Reading a minibinder's interface with a cyclic nucleotide-binding domain-containing protein

The binder covers a surface of helices, strands and loops on a cyclic nucleotide-binding domain-containing protein from Lactobacillales. That surface mixes aliphatic and aromatic side chains with polar and charged ones. The binder has 65 residues and two helices. All structures and changes in binding described here come from calculation, not experiment.

Target sequence: MEHFKNNRSIIDYLNSFESSTLNCQQLTLTQDEYIITRYEKSEYLYLLTNGLASVEILEDSNNYISAFIFENDFFGLDSFSSFPTKNHAIKVISSSAEIVKIKKDFLLNALNQKPELYKLLLTNFADIFQRIIIFSTF

Starting binder: MSRRERRRALARAQIIYLRAQVRIYADLVRILIDSGKLSPEQRDDALQILADGVEAAEEIIRELQ

Predicted starting complex, target first:
């Protein structure tokens, strides 16, 4: 519960900036729409605020659902990596999903001004791995 | 493809995703530390979160192999 509230706290903070309307976008997508397409390089971080999405990995010419993205999970973090994997796509599997799309540079600048929020970006690391693996192995 | 071969392909795909996530979070922690804005205590906390997550991920990868 505290974890859930903490992820929303980043959005509240980002919205306090006058430039947030240019750098943060709220999106509503429907089932089977892709949030991130395979081989796409993104300059964005995403927060799933409502709904459910799946991570698809192409292996041996087949798509495998390798993980799920849950409400209040950050994703698209490959934008921060010098060696991003381009083998995954992220698709909405709920009837609808609400997503906040955040420019990477805007987020980094905002964190420089309130660095104690670093923990909110990292809190999902262990939780994301566990939820991803538990669902994928069943 | 056999059922066993399909399960192995799924496990490989899961391992690919997990290793990518470990790399991504290591890069993110490096970026946060390199900003110079974290206190020594916050830096140590971020490194501990990363270390704990890497250990958990490696354990899961071993189970998938």
């Amino acid at each position: 519960m505290e974890h859930f509230k903490n992820n929303r706290s980043i959005i509240d903070y980002l919205n306090s900036f006058e430039s947030s309307t240019l750098n943060c976008q709220q999106l509503t997508l429907t089932q089977d729409e892709y949030i991130i397409t395979r081989y796409e390089k993104s300059e964005y971080l995403y927060l799933l605020t409502n709904g459910l999405a799946s991570v698809e990995i192409l292996e041996d010419s087949n798509n495998y659902i390798s993980a799920f993205i849950f409400e209040n999970d950050f994703f698209g973090l490959d934008s921060f990596s010098s060696f991003p994997t381009k083998n995954h796509a992220i698709k909405v599997i709920s009837s609808s999903a609400e997503i906040v799309k955040i420019k990477k540079d805007f987020l980094l600048n905002a964190l420089n001004q309130k660095p104690e929020l670093y923990k909110l970006l990292l809190t999902n690391f262990a939780d994301i791995f566990q939820r991803i693996i538990i669902f994928s192995t069943f | 493809m056999s059922r066993r071969e399909r399960r192995r392909a799924l496990a490989r795909a899961q391992i690919i995703y997990l290793r990518a996530q470990v790399r991504i979070y290591a890069d993110l922690v490096r970026i946060l530390i390199d900003s110079g804005k974290l206190s020594p205590e916050q830096r140590d906390d971020a490194l501990q979160i990363l270390a704990d997550g890497v250990e958990a991920a490696e354990e899961i990868i071993r189970e998938l192999q």

Each candidate is made from the incumbent, the best design so far, and compared with it. Edited residues always belong to the binder, and the residues they contact belong to the target.

1. Q: How does the starting design fare with Ala9Gly and Ile24Asn, both in helix 1? A: The pair is predicted to improve binding, and this candidate becomes the incumbent. Gly9 gives up most of alanine's contact with target Tyr64. Asn24 keeps isoleucine's contacts with Leu77 and Asp78 and adds Ser81. An amide plausibly suits these partly polar surroundings, though neither edit is tested alone.

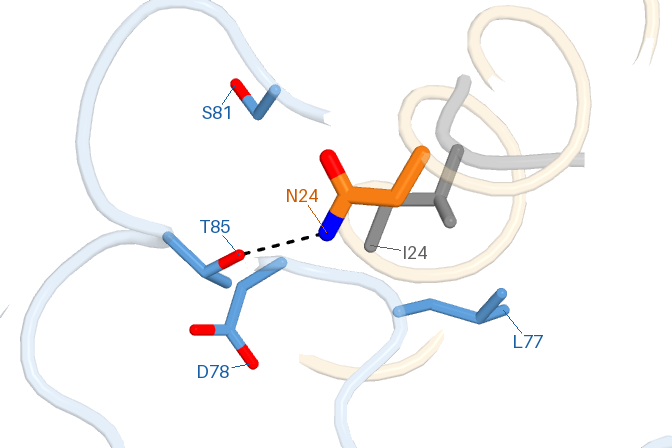
Ile24Asn beside target Leu77, Asp78, Ser81 and Thr85, with the old side chain gray, the new one orange and target residues blue. In every panel, a dashed line is a polar contact in that particular model; some don't hold up in repeat predictions, and the text doesn't count them.

2. Q: What follows from Gly9Arg and Asn24Ile in helix 1, with Asp45Glu in helix 2? A: The calculation strongly disfavors this candidate. Arg9 rests against target Tyr64, but Ile24 loses Ser81. The longer Glu45 keeps the salt bridge to Lys119 while giving up aspartate's hydrogen bond and packing with Tyr118. These losses may contribute, but the large drop cannot be assigned to one edit.

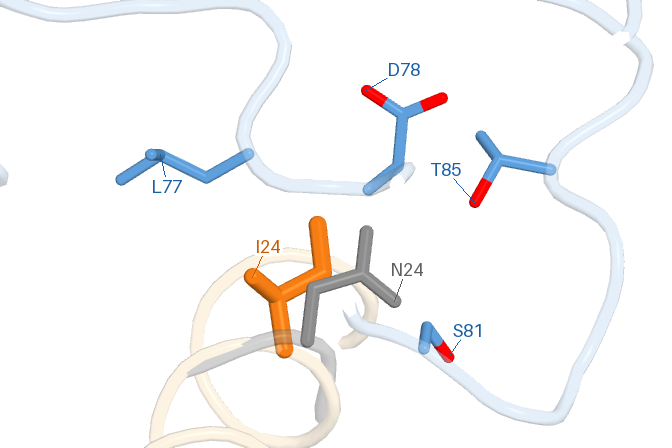
Asn24Ile with target Leu77, Asp78, Ser81 and Thr85.

3. Q: What is the effect of Gln21Tyr in helix 1 and Ile49Leu in helix 2? A: They are predicted to be tolerated, with no clear gain, so the incumbent stays. Gln21 lies against target Phe129; tyrosine adds Leu77, Ile128, Ile132 and a hydrogen bond to the Phe125 backbone. Leu49 keeps Leu122 but loses Lys119 and Thr123. Gains and losses may cancel, or the extra contacts may be worth little.

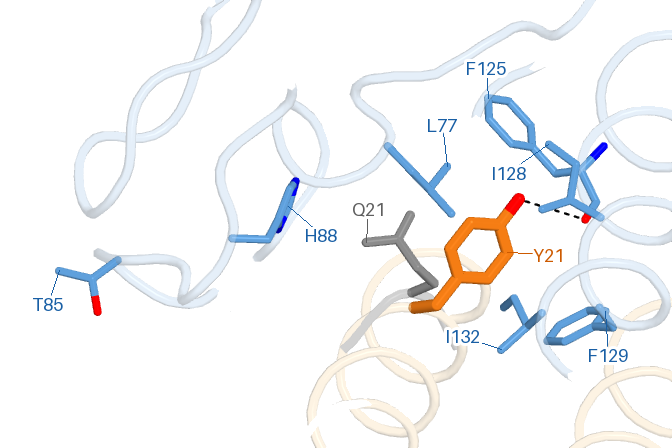
Gln21Tyr with target Leu77, Phe125, Ile128, Phe129 and Ile132.

4. Q: How do Asn24Met, Tyr25Glu and Ser35Leu, all in helix 1, perform? A: Together they are predicted to impair binding. Met24 loses target Ser81. Glu25 keeps Phe125 but loses tyrosine's contacts with Leu122 and Phe129, and Leu35 cannot make serine's hydrogen bond to Asn112. A carboxylate beside hydrophobic side chains is a likely cost, as is the loss of polar contacts.

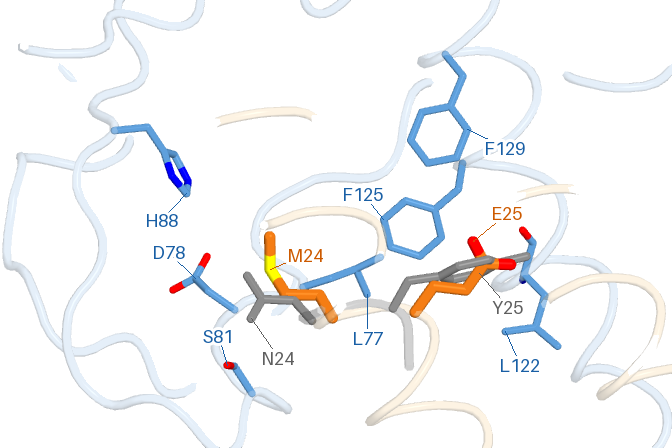
Asn24Met and Tyr25Glu with target Leu77, Asp78, Ser81, Leu122, Phe125 and Phe129.

5. Q: What about Asn24Ile and Tyr25Arg in helix 1, plus Ile60Val in helix 2? A: This set is predicted to be damaging. Ile24 again lacks target Ser81, while Val60 touches Ile133 as isoleucine does. Arg25 lies along Leu122 and Phe125 but loses Phe129 and the hydrogen bond to the Leu122 backbone. This oily patch may dislike either charge, although both charged variants come with a replacement of binder Asn24.

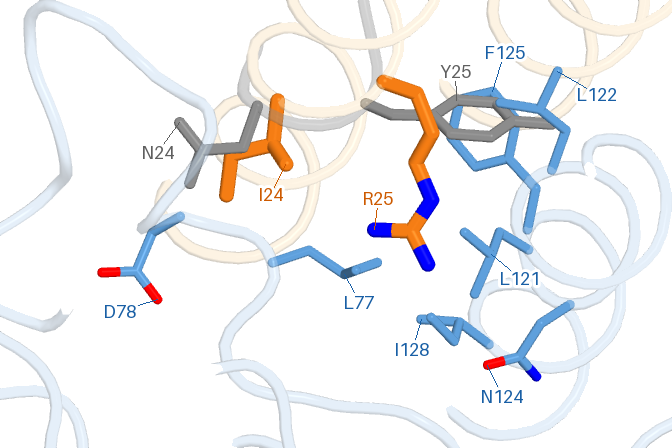
Tyr25Arg and Asn24Ile with target Leu77, Asp78, Leu122 and Phe125.

6. Q: How does the calculation judge Arg12Val and Gln14His, early in helix 1? A: It disfavors them. Val12 still touches target Glu59 but cannot form arginine's salt bridges to Glu59 and Asp60. His14 keeps glutamine's contact with Ser66, adds a hydrogen bond to its backbone and reaches Ser136. Removing the positive charge from an acidic patch is the likelier cost.

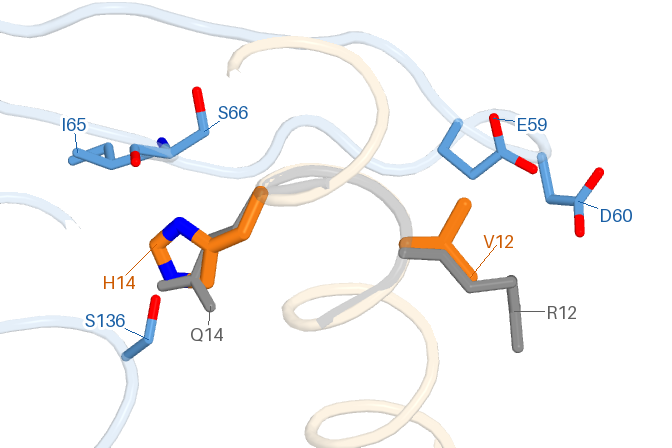
Gln14His and Arg12Val with target Glu59, Asp60, Ser66 and Ser136.

7. Q: What happens with Gln21Met, Asn24Arg and Ile31Val along helix 1? A: The edits are predicted to impair binding. Met21 adds target Leu77 and Phe125 to its Phe129 contact. Arg24 gains a salt bridge to Asp78 and hydrogen bonds to Ser81 and the Phe83 backbone. The shorter Val31 keeps Leu108 but loses Phe80. That lost packing, or the cost of confining a flexible arginine, may outweigh the gains; contacts alone do not explain the result.

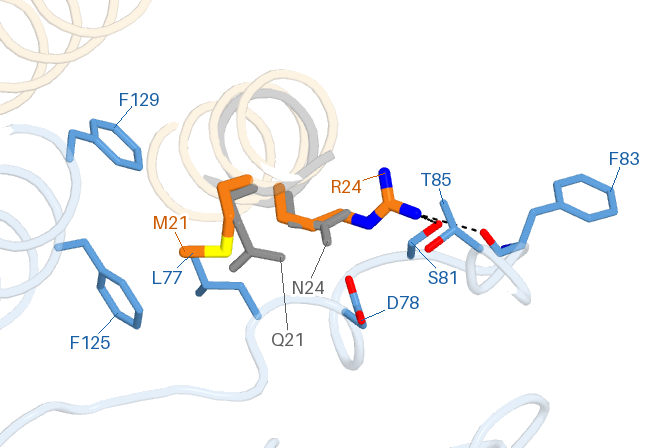
Asn24Arg and Gln21Met with target Leu77, Asp78, Ser81, Phe83, Phe125 and Phe129.

8. Q: How do Gln14Leu in helix 1 and Leu38Ile in the connecting loop fare? A: The pair is disfavored by the calculation. Leu14 extends its contacts from target Ser66 to Phe135 and Ser136, but its side chain cannot hydrogen bond. Ile38 keeps Tyr118 and loses Pro115, and binder Gln42 loses a backbone hydrogen bond to Tyr118. A poorer fit at either site could be responsible.

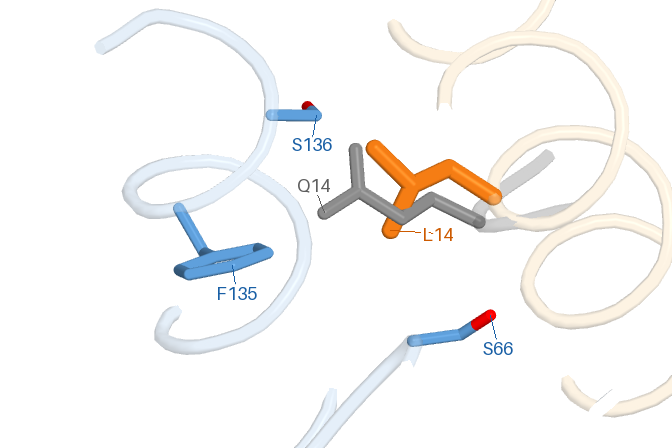
Gln14Leu with target Ser66, Phe135 and Ser136.

9. Q: What comes of Ile49Tyr and Glu63Tyr, both in helix 2? A: Predicted binding is essentially unchanged, and the incumbent remains. Tyr49 meets the same target residues as isoleucine: Lys119, Leu122 and Thr123. Position 63 only grazes the target, at Ile133 before and at Ser136 and Thr137 after. The rings seem to find little new surface to cover.

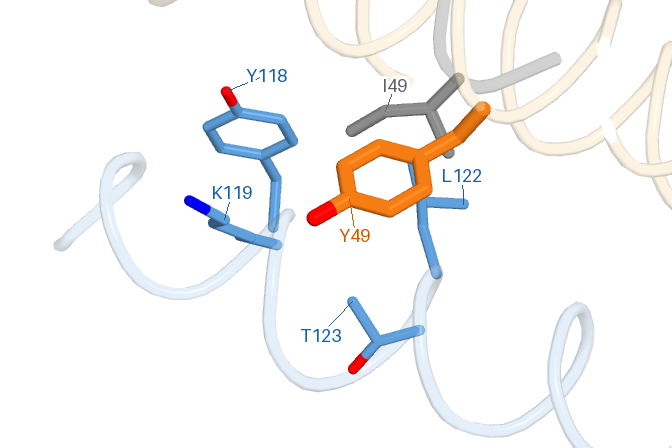
Ile49Tyr with target Tyr118, Lys119, Leu122 and Thr123.

10. Q: What do Lys37Asn in the loop and Glu63Pro in helix 2 do? A: Both are predicted to be tolerated, without displacing the incumbent. Asn37 adds a hydrogen bond to target Asn112, which lysine only leans on. Pro63 has no lasting target contact. Proline usually disrupts helices, but so near the chain's end it probably has little to disturb.

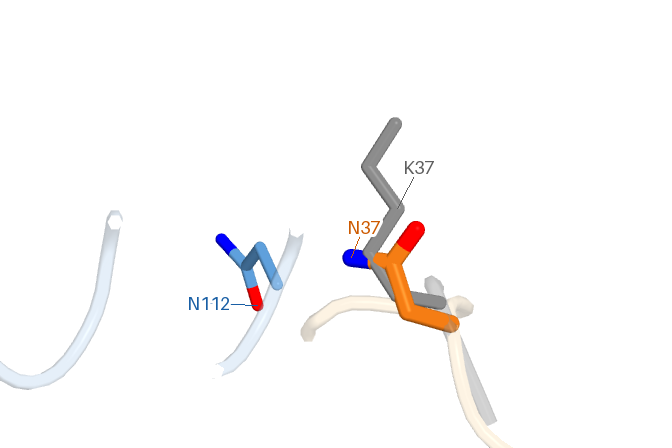
Lys37Asn with target Asn112.

11. Q: What is the result of Gln21Gly in helix 1 and Ile60Lys in helix 2? A: They are predicted to be advantageous, and both pass into the new incumbent. Gly21 only brushes target Leu77 and Phe129. Lys60 trades isoleucine's Ile133 contact for Ile134 and hydrogen bonds to the backbone of Gln130 and Ile132. Binder Leu10 and Gln14 also reach Phe135. Lysine's amine suits exposed backbone carbonyls, and glycine may let the helix settle differently, but their shares are unknown.

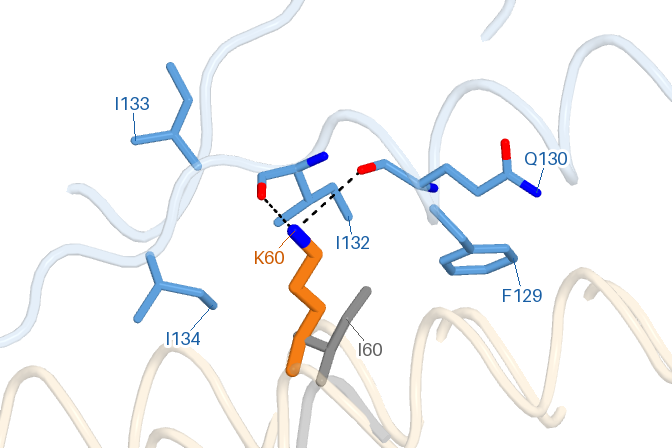
Ile60Lys with target Gln130, Ile132, Ile133 and Ile134.

12. Q: How do Leu10Gln, Tyr25Leu and Leu32Val in helix 1 compare? A: The calculation favors them, and all are carried forward. Gln10 keeps target Tyr64 and Phe135 and adds a hydrogen bond to the Ile65 backbone. Leu25 exchanges tyrosine's Leu122, Phe125 and Phe129 contacts for Ala126, and Val32 moves from Leu122 to Tyr118. Binder Gln14 gains hydrogen bonds to the backbone of Ser66 and Ile133. The smaller side chains may allow a seating that supports these bonds; evidently Tyr25 is not essential.

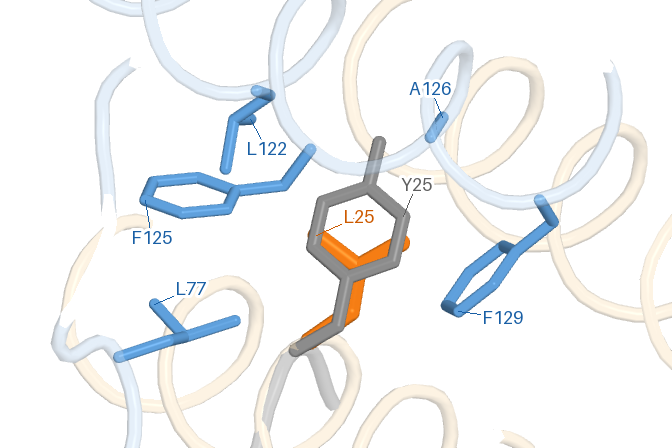
Tyr25Leu with target Leu122, Phe125, Ala126 and Phe129.

13. Q: What is the effect of Arg23Ser and Leu28Met, midway along helix 1? A: The calculation finds no clear difference, so the incumbent stands. Ser23 loses arginine's hydrogen bonds to target Thr85 and the Phe83 backbone. Met28 keeps Leu77, Phe80 and Leu122 and adds Leu121 and Phe125. Fuller packing in this hydrophobic pocket may offset the lost bonds, or both changes may matter little.

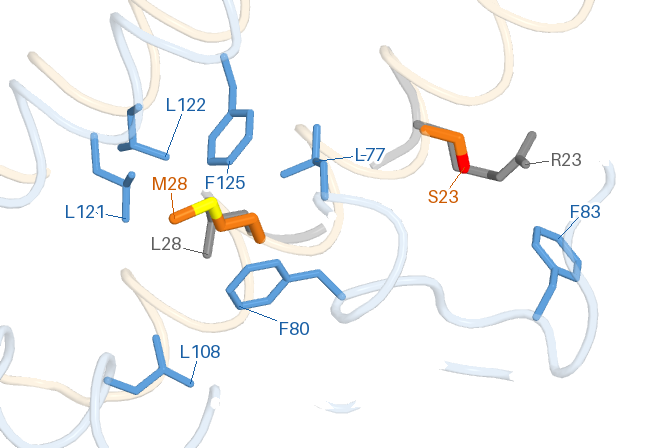
Leu28Met and Arg23Ser with target Leu77, Phe80, Phe83, Leu121, Leu122 and Phe125.

14. Q: What follows from Leu18Val and Arg30Met in helix 1? A: This candidate is predicted to impair binding. Val18 keeps target Ile132 and adds Phe129, while Met30 loses arginine's glancing contact with Ser82. Binder Lys60 no longer rests against Gln130 and Ile134. The edited residues' contacts explain little; that indirect loss or valine's weaker preference for helices may contribute.

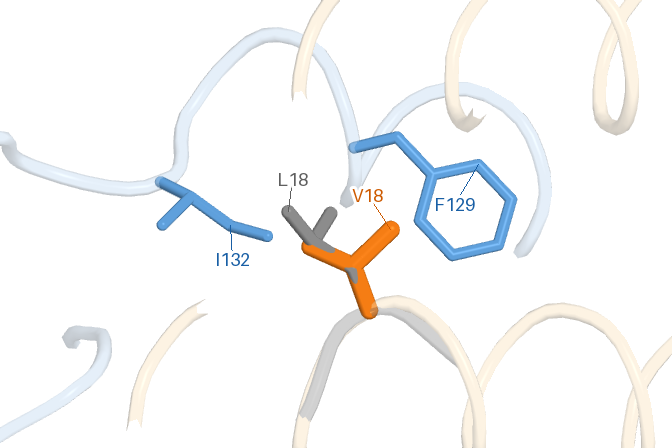
Leu18Val with target Phe129 and Ile132.

15. Q: How do Gln10Arg and Val32Leu in helix 1 fare with Lys60Ala in helix 2? A: They are predicted to be damaging. Arg10 keeps target Tyr64 but loses Phe135 and the Ile65 hydrogen bond. Leu32 shifts from Tyr118 to Leu122. Ala60 touches Ile133 and forfeits lysine's bonds to Gln130 and Ile132. Binder Gln14 also loses its bonds to Ser66, Ile133 and Phe135. Dismantling this network on the target's backbone is a plausible cause.

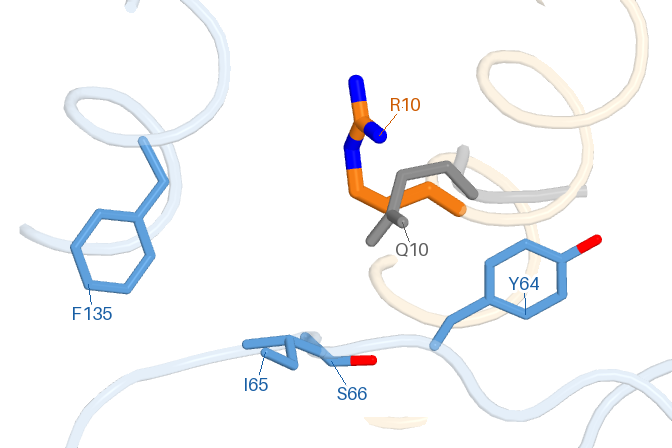
Gln10Arg with target Tyr64, Ile65, Ser66 and Phe135.

16. Q: What happens with Gln14Lys and Val32Thr in helix 1? A: Predicted binding stays about level, and the incumbent is retained. Lys14 hydrogen bonds to the backbone of target Ser66 and Phe135, as glutamine does, and to Ile132 in place of Ile133. Thr32, shaped much like valine, keeps Tyr118 and adds Leu122. Each substitute appears to preserve its predecessor's role.

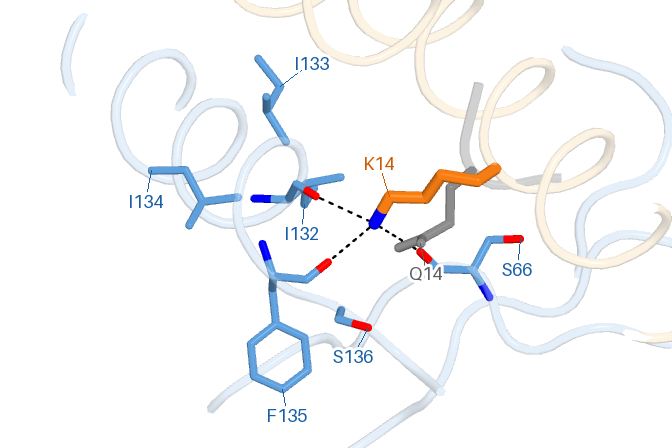
Gln14Lys with target Ser66, Ile132, Ile133 and Phe135.

17. Q: How are Val32Leu in helix 1 and Asp45Met in helix 2 judged? A: The calculation disfavors the pair. Leu32 keeps target Tyr118 and adds Leu122. Met45 touches Lys119 but cannot form aspartate's salt bridge. The lost charge is a possible cost, yet candidate 9 loses that bridge without penalty, so the bulk of Leu32 may also matter.

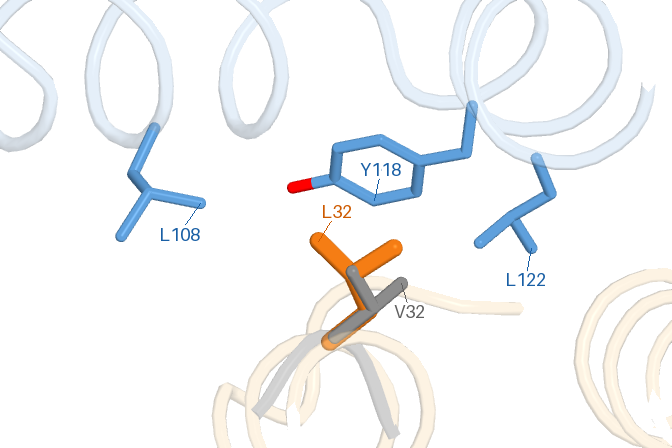
Val32Leu with target Leu108, Tyr118 and Leu122.

The best design overall is candidate 12, which carries Ala9Gly, Leu10Gln, Gln21Gly, Ile24Asn, Tyr25Leu, Leu32Val and Ile60Lys. It is predicted to bind far better than the starting design, with a confidently modelled interface.

Final binder: MSRRERRRGQARAQIIYLRAGVRNLADLVRIVIDSGKLSPEQRDDALQILADGVEAAEEKIRELQ

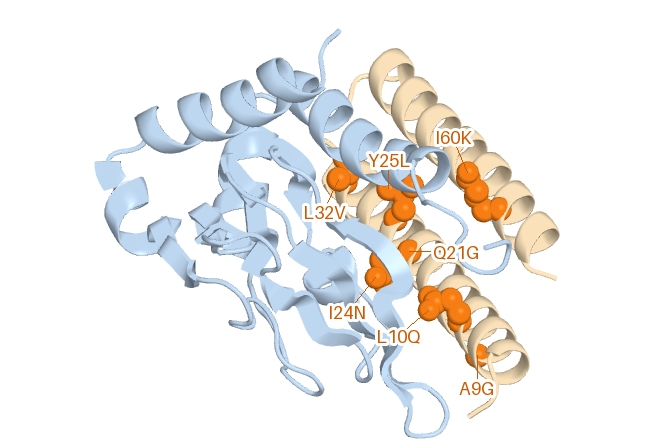
The whole final complex, with the target pale blue, the binder pale orange and side chains that differ from the start as orange spheres.

What does this target want from a binder? Since every candidate combines edits, preferences at single positions are inferences. The predictions favor hydrogen-bond donors that reach the target's backbone: binder Gln10 at Ile65, glutamine or lysine at position 14 near Ser66 and Phe135, and Lys60 at Gln130 and Ile132. They also favor Asn24 beside target Asp78 and Ser81, Arg12 facing Glu59 and Asp60, and Asp45 near Lys119.

Between these polar anchors, the favored designs cover hydrophobic surface. Binder Tyr17 lies on target Val55, Ala67 and Ile132, Leu18 on Ile132, leucine or methionine at position 28 on Leu77, Phe80 and Leu122, and Ile31 on Phe80 and Leu108. Modest size appears to suit Gly21, Leu25 and valine or threonine at position 32, while positions 37, 49 and 63 accept variety.

The predictions argue against a charge at binder position 25, hydrophobic or long replacements for Asn24, and removing the charge at 12 or 60. They also give no reason to add bulk merely to touch more of the target.